The starting design is an 83-residue minibinder that lays its strands, loops and a helix against a largely helical target, a MurR/RpiR family transcriptional regulator from Bacillaceae (possibly a single domain of it).

Target: MEYLAENLIYGIECSMSKFTRTEEELAKYILQQPDEVSQLTISQIAKKLHISPATITRFCQKLTFSGFNEFRHELKRFVDLQNTPTIMKNIKQVDYFAKLYQDHLEPV

Starting binder: DEEKLYISRLNVSEMKDGTIYVSALLYNKNKELVGLIVVGVNEKDLDKVYTGIGLFESSEEIRKQAAKLAEEIARALKEELQQ

Folding the sequences together gives this model.
Amino acid sequence: MEYLAENLIYGIECSMSKFTRTEEELAKYILQQPDEVSQLTISQIAKKLHISPATITRFCQKLTFSGFNEFRHELKRFVDLQNTPTIMKNIKQVDYFAKLYQDHLEPV
Amino acid sequence: DEEKLYISRLNVSEMKDGTIYVSALLYNKNKELVGLIVVGVNEKDLDKVYTGIGLFESSEEIRKQAAKLAEEIARALKEELQQ
């Protein structure tokens, strides 16, 4: 199964039932701060979350990456692509989901 | 606590088999990440629908709201693909 950068959330969803508590916390951090994580070394992340680098490596392998470097590369692609939809004409063309956003987005 | 779920901007991608995936992160009113939704619809067979909900923080209300959002996303994606 080949991994695609714009499918990072799908990859996480597929593996979430198998996450330990530590892996859940790591996934949350990545999803909340993807730009920050993409700029950090494995040692810096390990220190920040009080976990071992081996734990991070195994997490990346659970998501089908060879290790943290491959994961970080794809995370950088994910961050870069967030503002560039790749879907065909239908979903972004008409802003069809604007109603969903209005119903579920609140002003702060 | 159980009032409303909020979603991120939708993330859209296509898999090799022609399945269009739409995904979003789920937040509570305190802007805390509580989960994610993934919905996939095959553009060549609209009856082939994938729905995935992953929750970091689970309650009956959060689960029900996430399922309702996933159904709404699936319906919207199907309508877009029928054009």

On one side, binder L25, L33, L36, V38 and F56 cover the target's surface from I9 to Q32. On the other, the binder's first strand and helix meet target residues farther along the chain, including F78, I91, F97 and Y101. Every structure and binding outcome here is predicted, and none is measured. Each mutant of the binder is compared with the baseline, the best design up to that point.

We begin with Y21I/F56L. Binder Y21 rests on target Y10, while F56 sits among target M16, E24, A27, K28 and L31. The pair is computed to be highly unfavorable. No reliable bound arrangement emerges, so there are no new contacts to inspect. Losing aromatic surface may be the cause, but the cost cannot be assigned to either mutation alone.

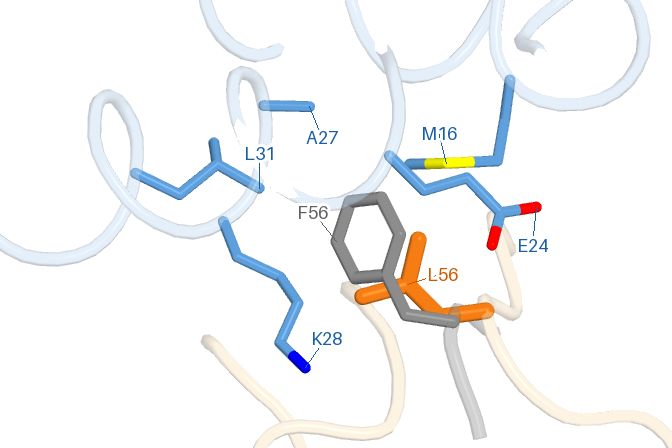
F56L beside target M16, E24, A27, K28 and L31, with the old side chain gray, the new one orange and target residues blue. The close-ups each come from a single predicted structure, whose polar contacts are dashed; the text goes by what most predictions agree on, which may be fewer bonds.

L10M changes a first-strand leucine that leans on target F97. Computed binding stays about level. Methionine keeps F97 and also reaches target Y101, so either hydrophobic side chain seems to serve. The baseline retains leucine.

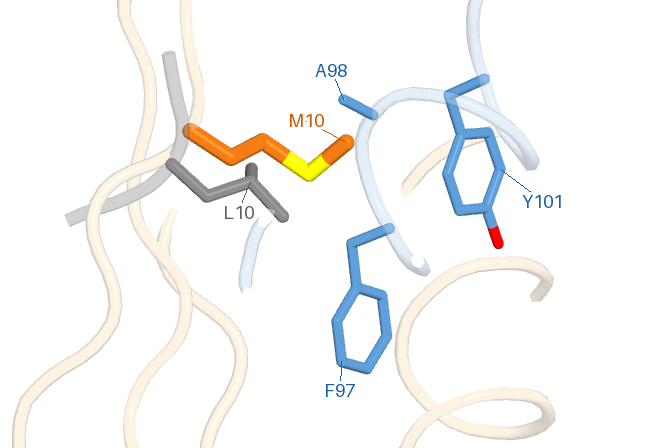
L10M with target F97, A98 and Y101.

In the binder's helix, E80I replaces a glutamate lying against target I91. The swap is predicted to be harmless, but offers no gain and is not kept. Isoleucine meets target Q93, Y96 and F97 instead, perhaps trading one patch for another of similar value.

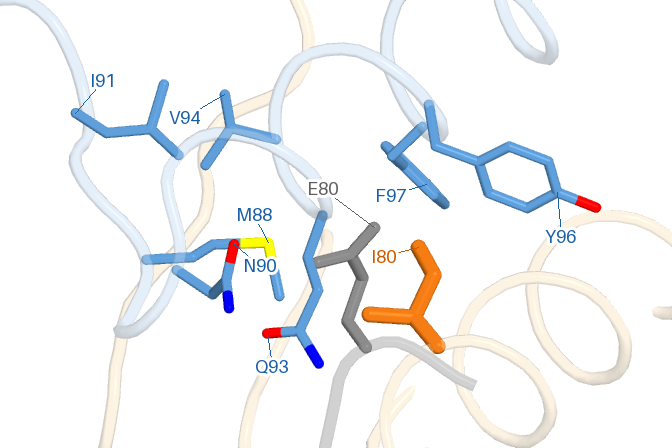
E80I with nearby target residues, including I91, Q93, Y96 and F97.

L25A shortens a second-strand side chain that contacts target L31. Computed binding goes down sharply, and the complex can no longer be modelled with confidence. Alanine probably leaves a gap in the hydrophobic packing, at the interface or within the binder itself.

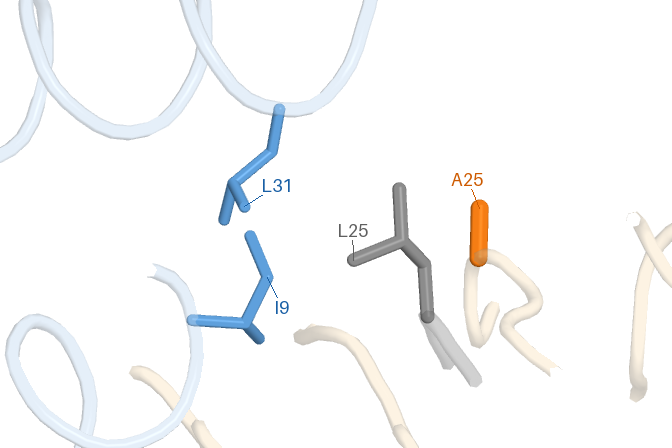
L25A with target I9 and L31.

S8A removes the hydroxyl from a serine that only grazes target Y101. This is computed to be favorable, and the mutant becomes the baseline. Alanine makes no consistent target contact, but the binder repositions and its R9 meets target F78. The benefit may be indirect, as the local contacts do not explain it.

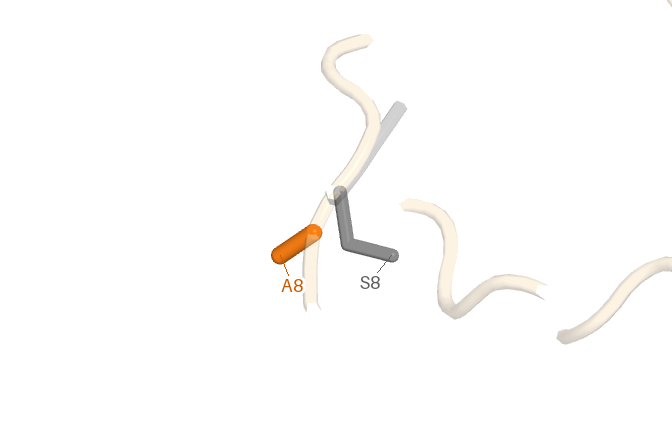
S8A, with no target residue near enough to be drawn.

Y6T acts on a tyrosine that, in this baseline, lies against target Y101. The mutation is predicted to be harmful. Threonine contacts target L105 and E106 instead, while binder R9 loses target F78 and binder L36 loses target I12. A short polar side chain may be a poor substitute for the broad face of a ring.

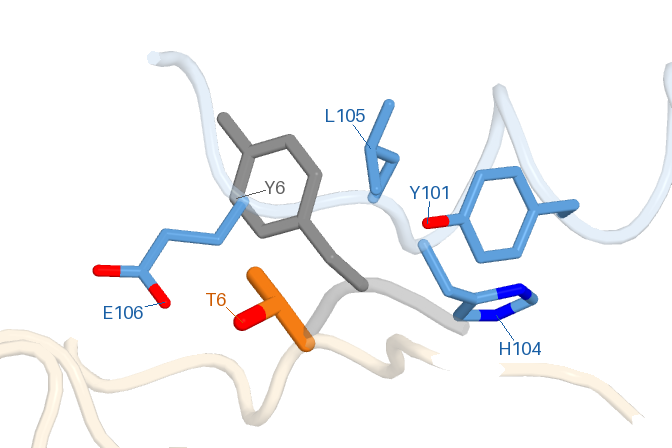
Y6T with target Y101, H104, L105 and E106.

E3K/E32N alters two loop glutamates: binder E3 has no lasting partner on the target, and E32 just brushes target Q32. Computed binding is essentially unchanged, and the baseline stands. K3 remains free and N32 still only skims Q32, suggesting that charge matters little at these peripheral positions.

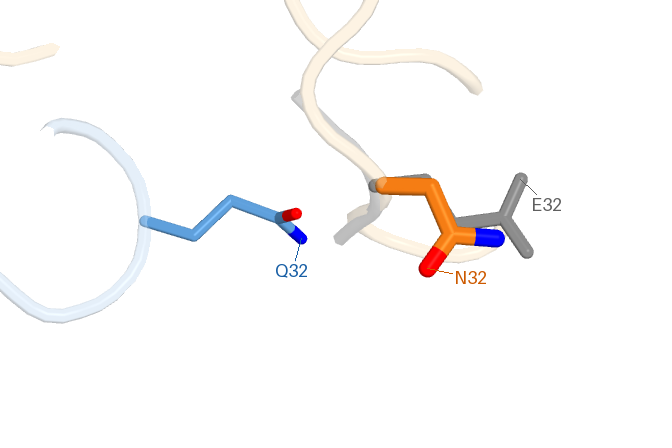
E32N with target Q32.

S23Q lengthens a second-strand serine that hydrogen-bonds to target N7 and touches target I9. Here computed binding goes down. Glutamine preserves both interactions, but the binder settles differently, and its R9, L25 and L36 lose contact with target F78, I9 and I12, respectively. The longer side chain may need more room than this site allows.

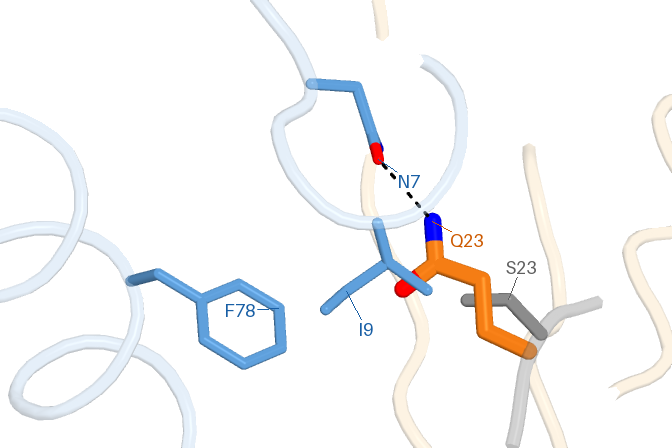
S23Q with target N7, I9 and F78.

Farther along that strand, Y27D replaces a tyrosine in light contact with target L31. The change is computed to be unfavorable. Aspartate finds no regular partner, and the binder moves, gaining some contacts and shedding others. Tyrosine's slight contact hardly explains the result, though a charge may sit poorly beside this hydrophobic patch.

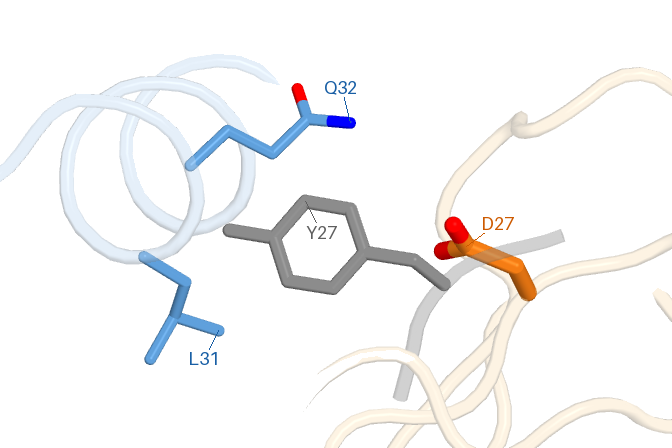
Y27D with target L31 and Q32.

S23V returns to the serine that bonds to target N7 and adjoins target I9. This mutation is predicted to be very harmful. Valine keeps I9 but cannot hydrogen-bond through its side chain. As the binder shifts, its S13 also loses a bond to N7, and its Y21 leaves target Y10. Taken with S23Q, this suggests that the position needs to be both small and polar.

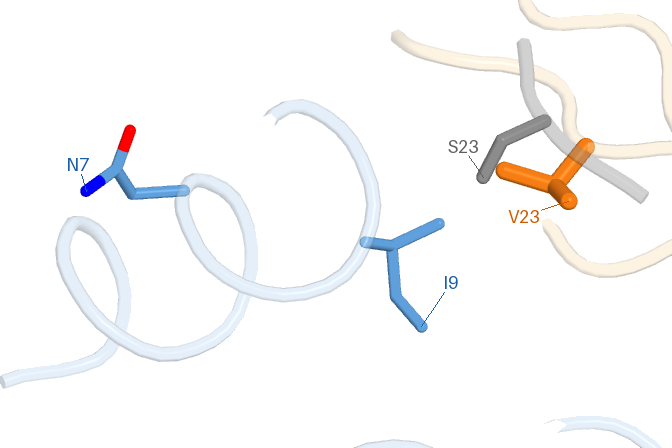
S23V with target N7 and I9.

In L5I/N11F, both original residues are marginal at the interface: binder L5 skims target Y101, and N11 skims target N7 and L81. Computed binding goes up, and both mutations enter the baseline. I5 only grazes target H104, whereas F11 nestles against target I9, F78 and Q82. The binder reseats, with its V12 backbone bonding to Q82 and its I7 meeting target L100. Burying the new ring is a plausible explanation, although this mutant cannot separate the two changes.

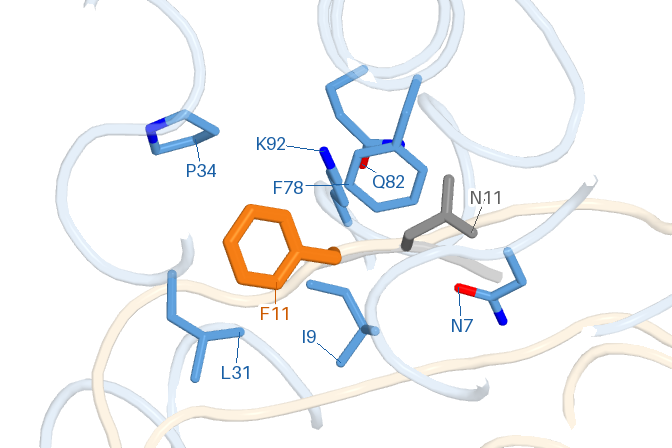
N11F with surrounding target residues, including I9, P34, F78 and Q82.

E80A trims the helix glutamate, which now rests on target V94. The mutation is predicted to be helpful and is carried forward. Alanine meets target I91, while binder E72 gains a hydrogen bond to target Y96 and binder E79 takes over V94. Some contacts disappear, including a salt bridge from binder K16 to target E6. Since isoleucine brought no gain, smallness may help the helix settle more than hydrophobicity does, though the two were tried on different baselines.

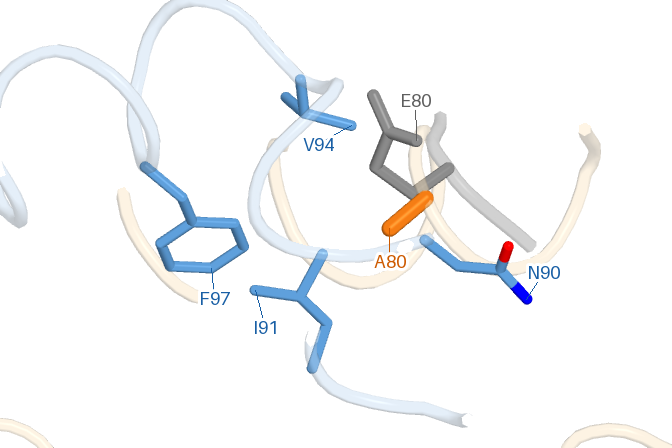
E80A with target N90, I91, V94 and F97.

L33Y puts a ring in place of a loop leucine tucked against target K28, L31 and Q32. Computed binding goes down steeply. Of those partners, tyrosine retains only Q32. Binder Y27 also loses the hydrogen bond it has by now formed with Q32, and binder F56 loses L31. The ring is probably too bulky for this niche and displaces its neighbors.

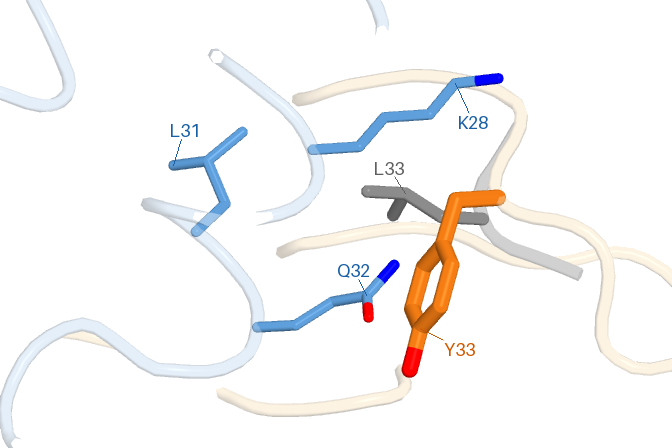
L33Y with target K28, L31 and Q32.

E72P replaces the helix glutamate that lies against target Y96 and hydrogen-bonds to it. The effect is computed to be neutral, so glutamate stays. Proline still touches Y96 without the bond, and other contacts are exchanged elsewhere. That bond appears dispensable, even though it arrived with an improvement.

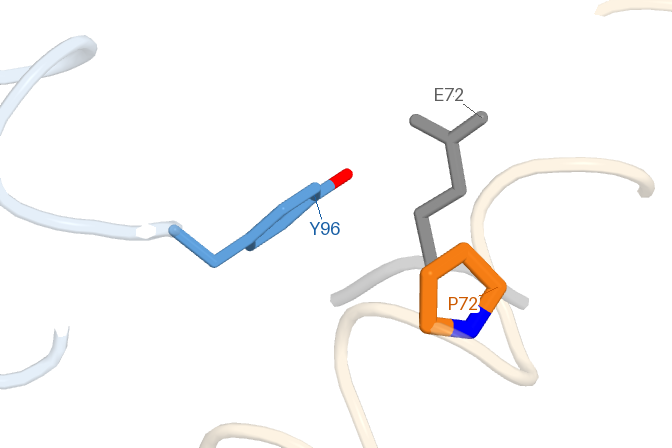
E72P with target Y96.

F11Q changes the phenylalanine that, in the current baseline, sits among target I9, P34, F78 and Q82. The substitution is computed to be unfavorable. Glutamine makes only glancing contact with target E6, N7, F78 and L81, and the binder moves, breaking the bond from its V12 backbone to Q82. Because I5 is still present, this isolates position 11 and supports the inference that a hydrophobic ring suits it better than a polar amide.

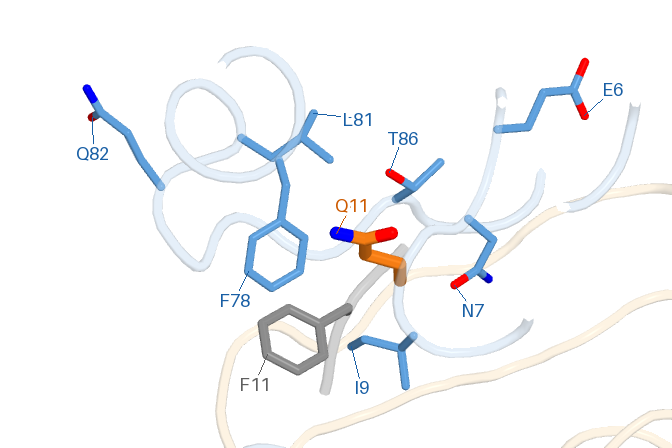
F11Q with nearby target residues, including N7, I9, F78, L81 and Q82.

F56Y adds a hydroxyl to the ring lodged among target M16, E24, A27, K28 and L31. It is predicted to be severely harmful. Tyrosine keeps M16, E24 and K28 but loses A27 and L31, and binder E72 parts from target Y96. The hydroxyl probably lacks room or a bonding partner in the pocket. A pocket closely matched to phenylalanine would also fit the earlier Y21I/F56L result.

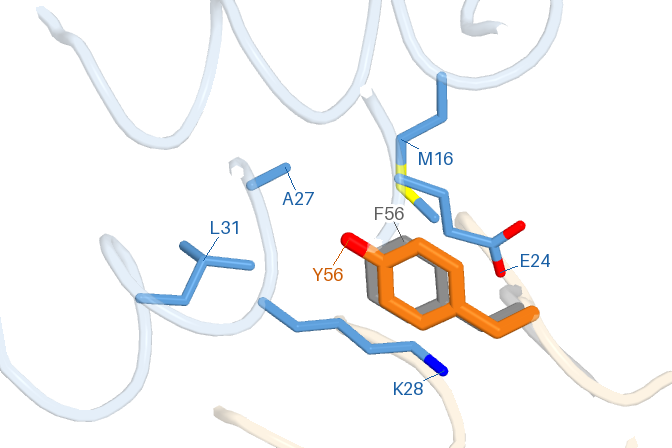
F56Y with target M16, E24, A27, K28 and L31.

The best design overall is L5I/S8A/N11F/E80A. Its predicted binding is much better than that of the start, and its interface is modelled with confidence.

Final binder: DEEKIYIARLFVSEMKDGTIYVSALLYNKNKELVGLIVVGVNEKDLDKVYTGIGLFESSEEIRKQAAKLAEEIARALKEALQQ

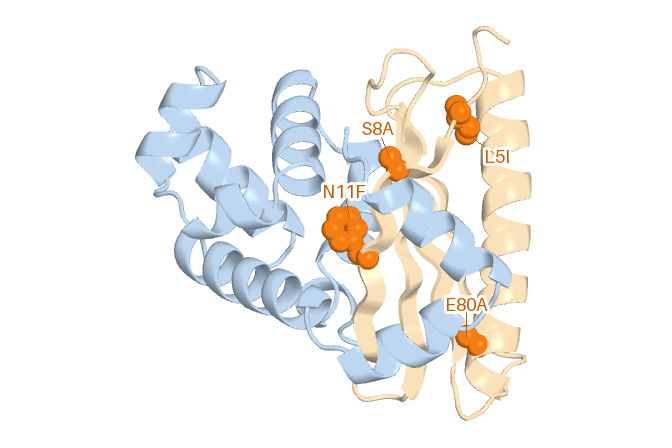
The final complex, with the target pale blue, the binder pale orange and the side chains that differ from the start as orange spheres.

For this target, the predictions favor a closely fitted hydrophobic cluster around target L31, made by binder L25, L33 and F56, with Y27 alongside. Shrinking position 25 to alanine or putting tyrosine at 33 or 56 carries a large predicted cost, and aspartate at 27 is also disfavored. They favor phenylalanine at binder position 11, against target I9, P34 and F78, and a small polar serine at 23, beside target N7 and I9, where glutamine and especially valine are best avoided. Binder Y21, V38 and Y50 cover target Y10 in the final model, but none was tested alone.

Toward the target's C-terminal end, the predictions favor tyrosine over threonine at binder position 6, alanine over serine at 8, and a compact alanine at 80, facing target I91. Binder positions 3, 10, 32 and 72 tolerate the substitutions tried. Overall, the models favor nonpolar side chains sized to their pockets, with a small hydrogen-bonding residue kept next to target N7.